Mutating a nanobody against TsaB

The target is the tRNA threonylcarbamoyladenosine biosynthesis protein TsaB from Gammaproteobacteria.

Target sequence: MSEPKLLAIDSATEYCSVAYSDGEQLVFRGQEAPRQHADLLLPFVQQVLAEAGSSLAELDAIIVGRGPGSFTGVRIAAGIAQGLAFSQRIPLVGVSSLQAMAQQAWRLGQVSQVLAAIDARMGEVYAGTYQVENGLMVAQHAEVVCAPNTIVTALDMAGNMAGNTAANVAAKKEQRSEWYGVGTGFVTYAAELAEALANVGATVVATHAEATVHFPHAIDMLALGRDAFLRGQAVPASEFELHYVRNEVTWQKLPGRG

Starting nanobody, numbered sequentially along the chain: EVQLLESGGGEVQPGGSLRLSCAASGFTFRDYVMSWYRQAPGKQREWVSTIIPGGITYYAESVKGRFTISRDNAKNTLYLQMSSLRAEDTAVYYCATSLGTVIKFSDESFYDYWGQGTLVTVKP

In silico complex, binder last:
Amino acid sequence: MSEPKLLAIDSATEYCSVAYSDGEQLVFRGQEAPRQHADLLLPFVQQVLAEAGSSLAELDAIIVGRGPGSFTGVRIAAGIAQGLAFSQRIPLVGVSSLQAMAQQAWRLGQVSQVLAAIDARMGEVYAGTYQVENGLMVAQHAEVVCAPNTIVTALDMAGNMAGNTAANVAAKKEQRSEWYGVGTGFVTYAAELAEALANVGATVVATHAEATVHFPHAIDMLALGRDAFLRGQAVPASEFELHYVRNEVTWQKLPGRG
Amino acid sequence: EVQLLESGGGEVQPGGSLRLSCAASGFTFRDYVMSWYRQAPGKQREWVSTIIPGGITYYAESVKGRFTISRDNAKNTLYLQMSSLRAEDTAVYYCATSLGTVIKFSDESFYDYWGQGTLVTVKP
């Protein structure tokens, strides 16, 4: 098969990014820009496509950061992706913010086991565990939202609900193992997360000097989304669903950051 | 200052294998596209392989299936594993990078920084 023409976009966190690849080039833009997602994402898309000499009509899919993260930021990315896809019937592939950060850690440090945690505000984190398989991070269970001091219980419950998946095997093995920690949850709640894990004989190692991962990047979403696209997992734009781990009805009172 | 230094070149029999390394410094290695190019005597420099920051790899048709590009971002090192070497693989091999946000893999004008090169000779 020829290499697919793919555009990845993300604004679920404080880092806004777009990446394009077609097998002959890589073109990308990215900027840490809190509360500026609406002003940056579409211009980045336009710049990236223009620099690539490509157009919407030529895309095989748009890869979209589907969260978890900032409700406003996730909605902006989804809305832009759906709007871009509408006129050309371009299918969408959603990629988890947590999985993309884990993928970034594999890219940067070749770590095989990741605990990803995003500061979800209100004393909680969005979290998940990931294990690399053939160069791509695989979720070990459904994503959770929990207080940092209850992380073990939340991860165990999610692993049990996953049944005989790799998540149950990984969780059992991790009682004596190390995870690499990624995401803003480990900035805000480093001590609480480490203590909770130590209470069950697990540890979190985060090497932040040269390979700090706080935010997902469209380049890593491109890798994960390309695999999902090749597996036939793209959906029509009208069927694309956002991921809301925490069902917060009132978050819309303030844009993105509270 | 960006610096790239290749090593691992040498003489090899046809059908043999070599592993080239490129040590990088002076930039955030993990964030950028890395490529291998080669130049045979009297020929123009030609693209061999590229690995992008997301880990996707691309190869020139002449080396596909025989060469493998990889990177170790903890060691700031790019690799090229070469196998089934042929006489036409004899060349000086260069690693290259661009710190820009637009990189066309097989167009050397998009690469700002180059190593000194390492010579690979496949005996006739």
């Amino acid at each position: 098969m020829s290499e697919p023409k793919l555009l990845a976009i993300d604004s679920a966190t404080e880092y806004c990014s777009v990446a394009y690849s077609d097998g002959e080039q890589l073109v990308f833009r990215g900027q840490e820009a809190p509360r500026q997602h609406a002003d940056l994402l579409l211009p980045f898309v336009q710049q990236v496509l223009a620099e690539a000499g490509s157009s919407l009509a030529e895309l095989d899919a748009i890869i979209v950061g589907r969260g978890p993260g900032s409700f406003t930021g996730v909605r902006i990315a989804a809305g832009i992706a759906q709007g871009l896809a509408f006129s050309q019937r371009i299918p969408l592939v959603g990629v988890s913010s947590l999985q993309a950060m884990a993928q970034q850690a594999w890219r940067l440090g070749q770590v095989s086991q990741v605990l990803a945690a995003i500061d979800a505000r209100m004393g909680e984190v969005y979290a998940g565990t990931y294990q690399v398989e053939n160069g791509l991070m695989v979720a070990q269970h459904a994503e959770v939202v929990c207080a940092p001091n209850t992380i073990v219980t939340a991860l165990d419950m999610a692993g049990n609900m996953a049944g005989n998946t790799a998540a149950n095997v990984a969780a059992k093995k991790e009682q004596r193992s190390e995870w690499y920690g990624v995401g803003t949850g480990f900035v805000t709640y480093a001590a609480e997360l480490a203590e909770a894990l130590a209470n069950v004989g697990a540890t979190v190692v985060a090497t932040h000097a040269e390979a700090t991962v706080h935010f997902p990047h469209a380049i890593d979403m491109l890798a994960l989304g390309r695999d999902a696209f090749l597996r036939g997992q793209a959906v029509p734009a009208s069927e694309f669903e956002l991921h809301y781990v925490r069902n917060e009805v009132t978050w819309q009172k303030l844009p993105g950051r509270g | 200052e960006v610096q790239l230094l290749e090593s691992g070149g040498g003489e090899v029999q046809p059908g043999g294998s070599l592993r080239l390394s490129c040590a990088a410094s002076g930039f955030t290695f993990r964030d950028y596209v890395m490529s291998w190019y080669r130049q045979a005597p009297g020929k123009q420099r030609e693209w061999v392989s590229t690995i992008i920051p997301g880990g996707i790899t691309y190869y020139a048709e002449s080396v596909k299936g025989r060469f493998t590009i990889s990177r170790d971002n903890a060691k700031n090192t790019l690799y090229l594993q070469m196998s089934s070497l042929r006489a036409e693989d004899t060349a000086v091999y260069y690693c290259a990078t661009s710190l820009g946000t637009v990189i066309k893999f097989s167009d050397e004008s998009f690469y700002d920084y180059w190593g000194q090169g390492t010579l690979v000779t496949v005996k006739p």

Every structure and every effect on binding described here is a computer prediction, not a measurement.

The first candidate, Tyr58→Leu in the binder's CDR2, is predicted to be very harmful. In the starting design, Tyr58 lies against target Glu3 and Gly23 and forms a hydrogen bond with target Ser21. Leucine is hydrophobic too, but it is shorter and has neither the flat ring nor the hydroxyl, so any of these features may be what is missed. The mutant cannot be placed reliably on the target, and the starting design remains the baseline.

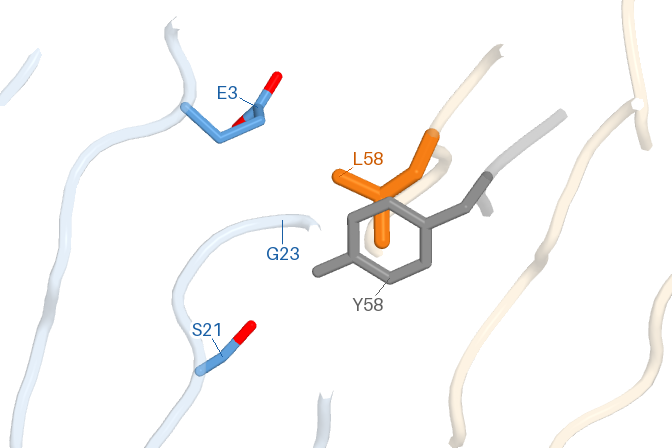
Tyr58→Leu is shown near target Glu3, Ser21 and Gly23, with the old side chain gray, the new one orange and the target residues blue. Each close-up shows one of several predicted models, with close polar atoms joined by dashes; only those that persist from model to model count as bonds in the text.

Phe105→His, in CDR3, also comes out as strongly harmful. Phe105 rests along the target stretch from Gly23 to Leu26, where a loop runs into a strand, and its backbone hydrogen-bonds to that of target Glu24. Histidine could make the same backbone bond, yet no convincing complex emerges. This suggests that its smaller, more polar ring covers the surface poorly.

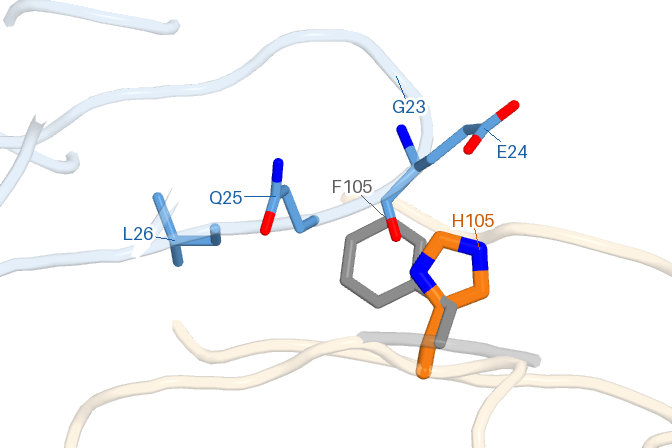
Phe105→His is shown beside target Gly23, Glu24, Gln25 and Leu26.

For Tyr58→Val + Lys104→His, the prediction is again very harmful. Valine removes the ring and hydroxyl that meet target Glu3, Ser21 and Gly23, while histidine replaces a CDR3 lysine that leans on target Gln25. The candidate has no dependable binding mode. Losing the tyrosine could be enough, given the result with leucine, but the two effects cannot be separated.

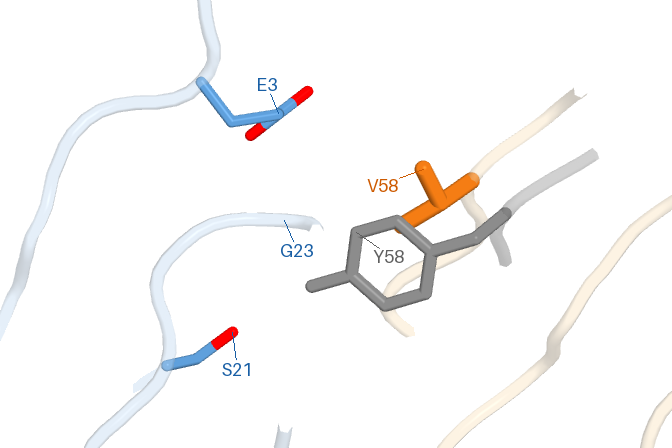
Tyr58→Val is shown with target Glu3, Ser21 and Gly23.

Thr101→Ile in CDR3 is predicted to do severe harm. Thr101 sits against target Phe28, pairs with it through a backbone hydrogen bond, and also hydrogen-bonds to target Arg29. Isoleucine keeps threonine's branched shape but trades the hydroxyl for a bulkier hydrocarbon group. The binder's position becomes uncertain, perhaps because this site beside the target strand needs a small, polar residue.

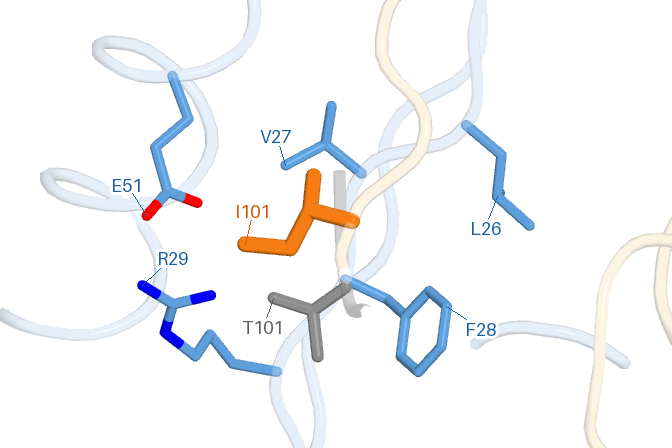
Thr101→Ile is overlaid on the earlier design's pose, near target Val27, Phe28, Arg29 and Glu51.

Arg30→Tyr, in CDR1, is predicted to be helpful. The arginine contacts target Leu108 and Glu210 and hydrogen-bonds to the Glu210 backbone, whereas tyrosine keeps only the contact with Leu108, in a helix. Nearby, binder Asp31 gains a salt bridge to target Arg107, and binder Pro53 loses its contact with that arginine. The benefit may come from an aromatic ring suiting the leucine, from the new charge pair, or from both. Tyr30 joins the baseline.

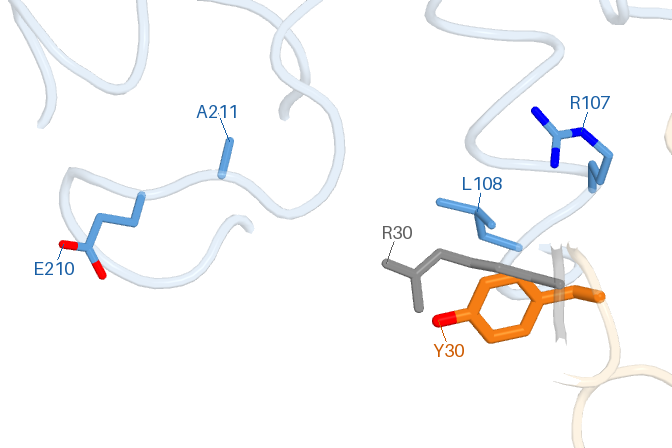
Arg30→Tyr is shown with target Arg107, Leu108, Glu210 and Ala211.

Next door, Asp31→Glu is computed to be harmless, with about the same result as the baseline. Glutamate keeps the negative charge but is a carbon longer, and it settles against target Leu108 instead of forming the salt bridge with target Arg107. Binder Pro53 regains its contact with Arg107, so the gains and losses may cancel. Asp31 stays.

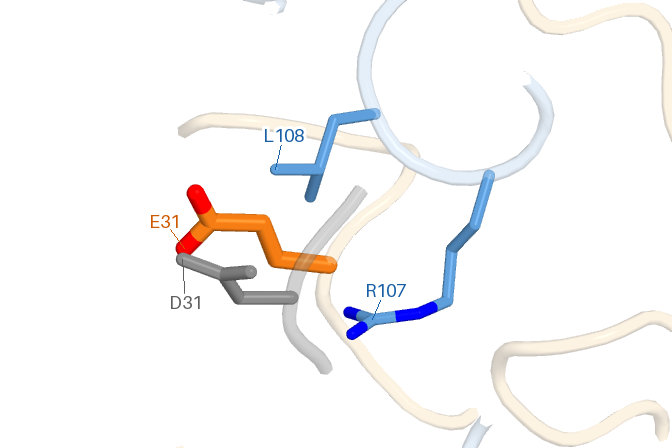
Asp31→Glu is shown next to target Arg107 and Leu108.

Asp31→Leu + Phe105→Ser is predicted to be highly harmful. Leucine has no charge with which to pair with target Arg107, and serine is much too small to replace the ring lying along target Gly23 to Leu26. There is no trustworthy structure from which to read new contacts, and either loss could be responsible.

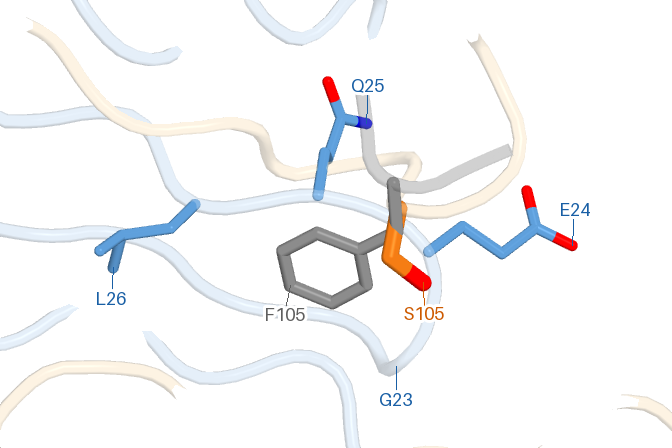
Phe105→Ser is overlaid on the earlier design's pose, beside target Gly23, Glu24, Gln25 and Leu26.

The conservative CDR3 mutation Ile103→Val comes out as helpful. Both residues make the same backbone hydrogen bond with target Leu26, so the contacts do not explain the gain. Valine is one carbon smaller and shares isoleucine's beta branching, which generally suits an extended, strand-like backbone. Val103 is carried forward with Tyr30.

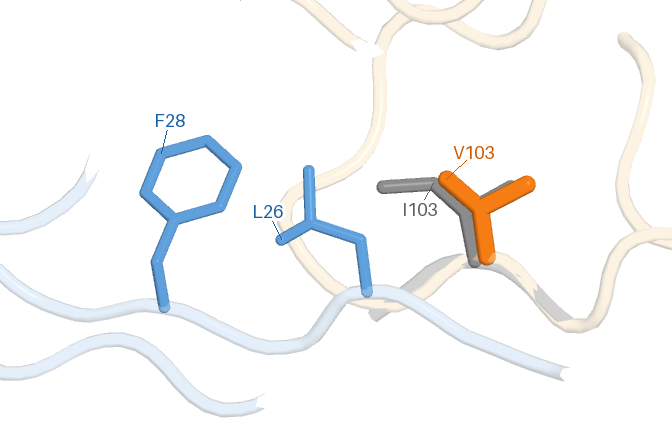
Ile103→Val is shown near target Leu26 and Phe28.

In CDR2, Pro53→Asp + Gly54→Ser is predicted to be very harmful. In the current baseline, Pro53 nestles against target Leu26 and Ile219, while Gly54 just grazes target Arg107, Ile219 and Ala223. The mutations put a charge beside hydrophobic residues, remove proline's rigidity and add a side chain where there may be little room. Any of these could explain why the candidate finds no clear placement.

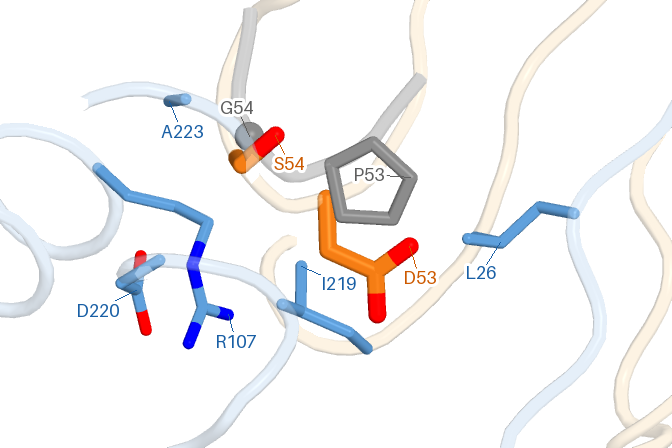
Pro53→Asp + Gly54→Ser is shown with target Leu26, Arg107, Ile219, Asp220 and Ala223.

A strongly harmful effect is also computed for Lys104→His + Phe105→Met. The original residues together cover target Gly23 to Leu26, with the lysine on Gln25, and without them the modelled complex is unreliable. Methionine is hydrophobic but flexible, and may be a poor stand-in for a rigid ring. That fits the histidine and serine results at position 105, although the mutation at 104 may share the blame.

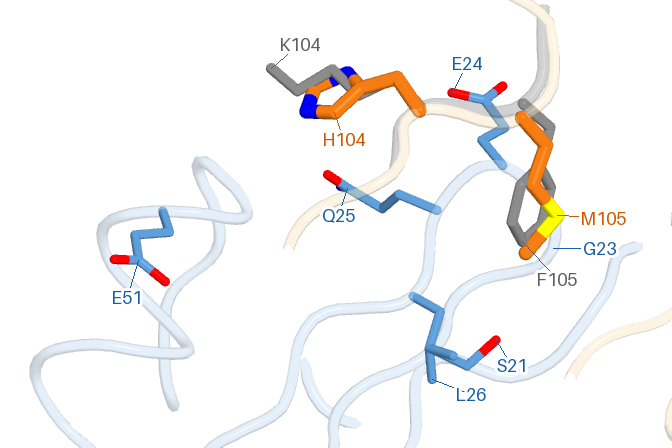
Lys104→His + Phe105→Met is shown near target Ser21, Gly23 to Leu26, and Glu51.

Ile52→Val in CDR2 is predicted to be harmful. Both side chains contact target Leu26, so there is no obvious lost interaction to account for the result. Valine may simply fit that leucine less well. The same substitution is favored at binder position 103, a reminder that even a conservative mutation depends on its surroundings.

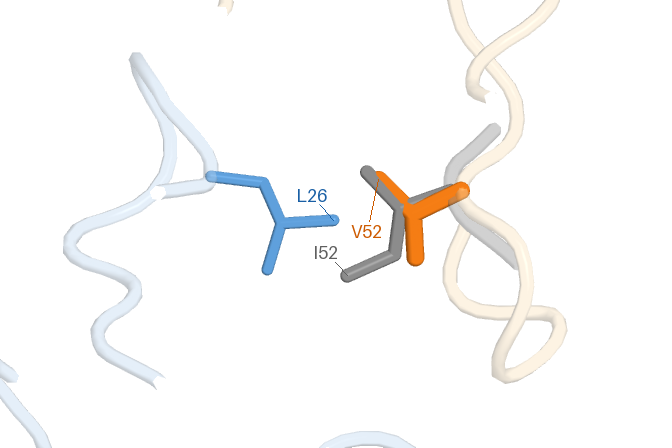
Ile52→Val is shown beside target Leu26.

At the same position, Ile52→Thr is predicted to be helpful. Threonine only brushes target Leu26, where isoleucine makes firmer contact, and binder Tyr30 gains a hydrogen bond from its backbone to target Arg107. Threonine and valine are similar in size, so shrinking the side chain cannot be the whole explanation. The hydroxyl may let the neighboring loops settle differently. Thr52 enters the baseline.

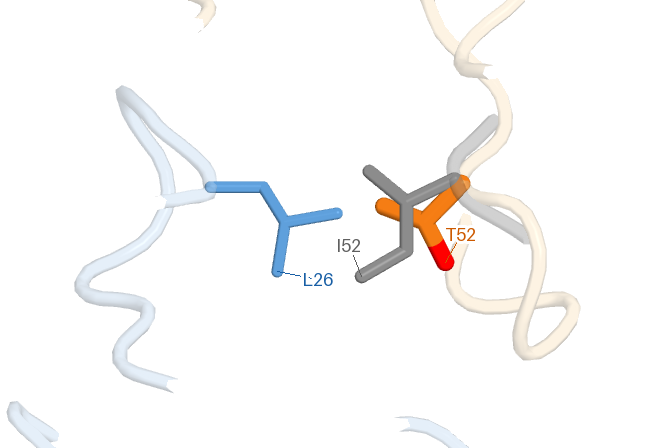
Ile52→Thr is shown beside target Leu26.

Tyr58→Lys comes out as very harmful. In this baseline the tyrosine contacts target Glu3 and Gly23, without the Ser21 hydrogen bond. Lysine still reaches Gly23 and adds a salt bridge to Glu3. Elsewhere, binder Pro53 and Asn73 gain contacts with target Ile219 and Leu108, respectively, while binder Ile56 loses target Ala223. A new salt bridge is thus no guarantee of improvement. Taken with the leucine and valine candidates, this suggests that the broad aromatic ring matters at position 58.

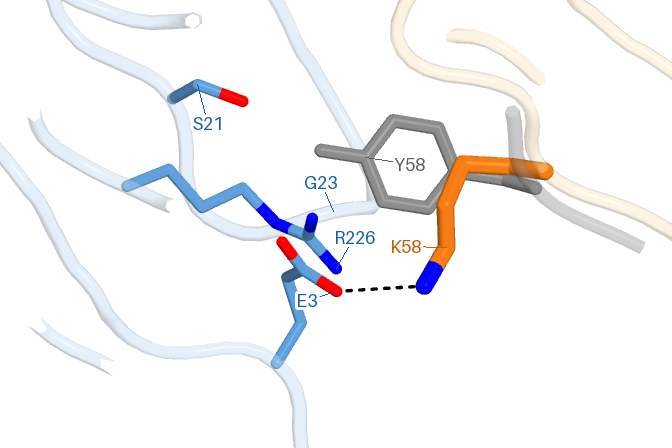
Tyr58→Lys is shown with target Glu3, Ser21, Gly23 and Arg226.

Gly54→Ile is predicted to be severely harmful. With no side chain, Gly54 already skims the target helix residues Arg107, Ile219 and Ala223. A bulky isoleucine probably crowds them or strains a CDR2 turn that relies on glycine's flexibility. The mutant's placement is too uncertain to tell which.

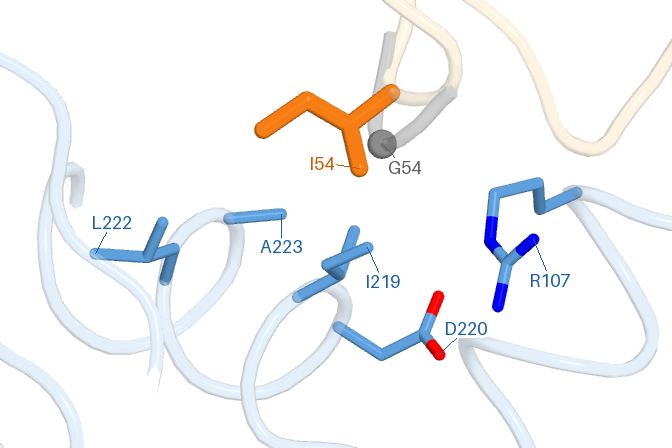
Gly54→Ile is shown among target Arg107, Ile219, Asp220, Leu222 and Ala223.

The CDR3 pair Leu99→Gln + Val102→Lys is computed to be helpful. Position 99 has no consistent contact with the target before or after. Lys102 keeps valine's contacts with target Val27 and Glu51 and adds a hydrogen bond to the Glu51 backbone, while binder Lys104 loses its contact with target Gln25. Lysine's hydrocarbon stem and charged tip plausibly suit this partly hydrophobic, partly acidic patch. Neither mutation is tested alone, so the credit goes to the pair, and both join the baseline.

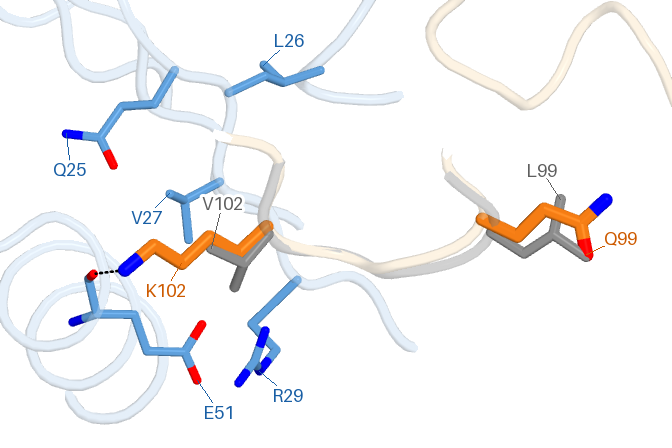
Leu99→Gln + Val102→Lys is shown with target Gln25, Leu26, Val27, Arg29 and Glu51.

Asp31→Gly + Gly54→Ala is predicted to be very harmful. Gly31 gives up the salt bridge to target Arg107, keeping only faint contact with it and target Leu108. Ala54 still grazes target Ala223 and now brushes target Gly135, but loses glycine's light contacts with target Gln103, Arg107, Ile219 and Asp220. Binder Thr52 also leaves target Leu26, binder Ile56 leaves target Leu222, and binder Tyr58 loses the hydrogen bond it makes to target Ser21 in this baseline. Even a methyl group at position 54 may displace CDR2, although the missing salt bridge could contribute as well.

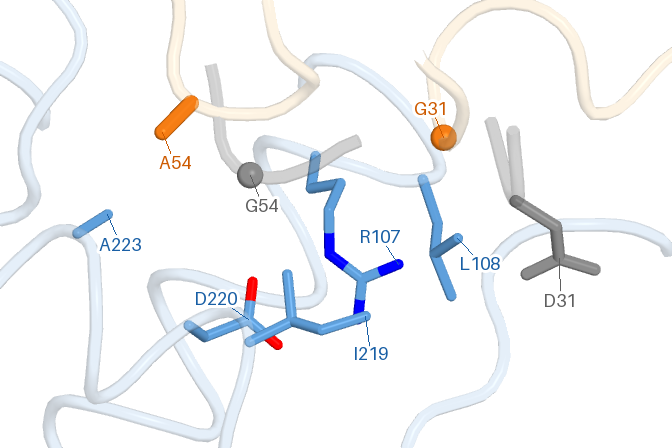
Asp31→Gly + Gly54→Ala is shown with target Arg107, Leu108, Ile219, Asp220 and Ala223.

The best design overall carries Arg30→Tyr + Ile52→Thr + Leu99→Gln + Val102→Lys + Ile103→Val. It is predicted to be far better than the starting nanobody, and its interface is modelled with confidence.

Final sequence: EVQLLESGGGEVQPGGSLRLSCAASGFTFYDYVMSWYRQAPGKQREWVSTITPGGITYYAESVKGRFTISRDNAKNTLYLQMSSLRAEDTAVYYCATSQGTKVKFSDESFYDYWGQGTLVTVKP

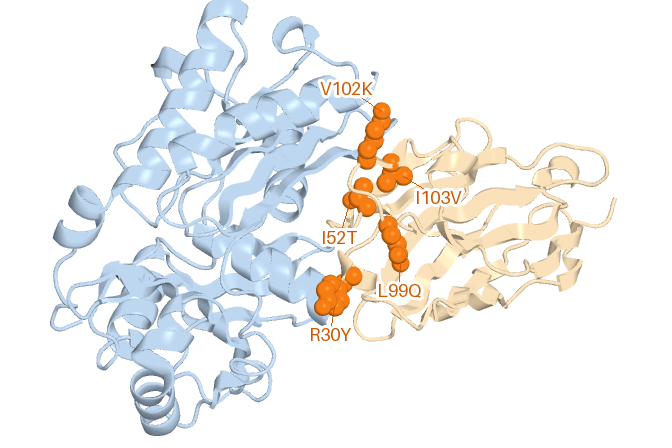
The final complex is shown with the target pale blue, the binder pale orange and the side chains that differ from the start as orange spheres.

The predictions favor a binder whose CDR3 runs along the target from Glu24 to Phe28, held by backbone hydrogen bonds from binder positions 101, 103 and 105. They prefer a small, polar threonine at 101, a compact valine at 103 and a phenylalanine ring at 105. Lysine at 102, reaching target Val27 and Glu51, is favored in combination with glutamine at 99.

In CDR1, the favored arrangement is an aromatic residue at 30 against target Leu108 and an acidic one at 31, where aspartate pairs with target Arg107 and glutamate does about as well. In CDR2, it is threonine at 52 beside target Leu26, glycine at 54 close to the target helices, and tyrosine at 58 over target Glu3, Ser21 and Gly23. Binder Ile56 meets target Leu222, Ala223 and Arg226, and the binder's framework residues Asn73 and Ala74 meet target Arg107 and Gln110, but alternatives at these positions are untested.

The predictions argue against giving up the binder's Tyr58 or Phe105, putting a larger hydrophobic residue at 101, using valine at 52, or adding a side chain at 54. Removing the acid at 31, or replacing Pro53 or Lys104, also calls for caution, though that evidence comes only from paired mutations.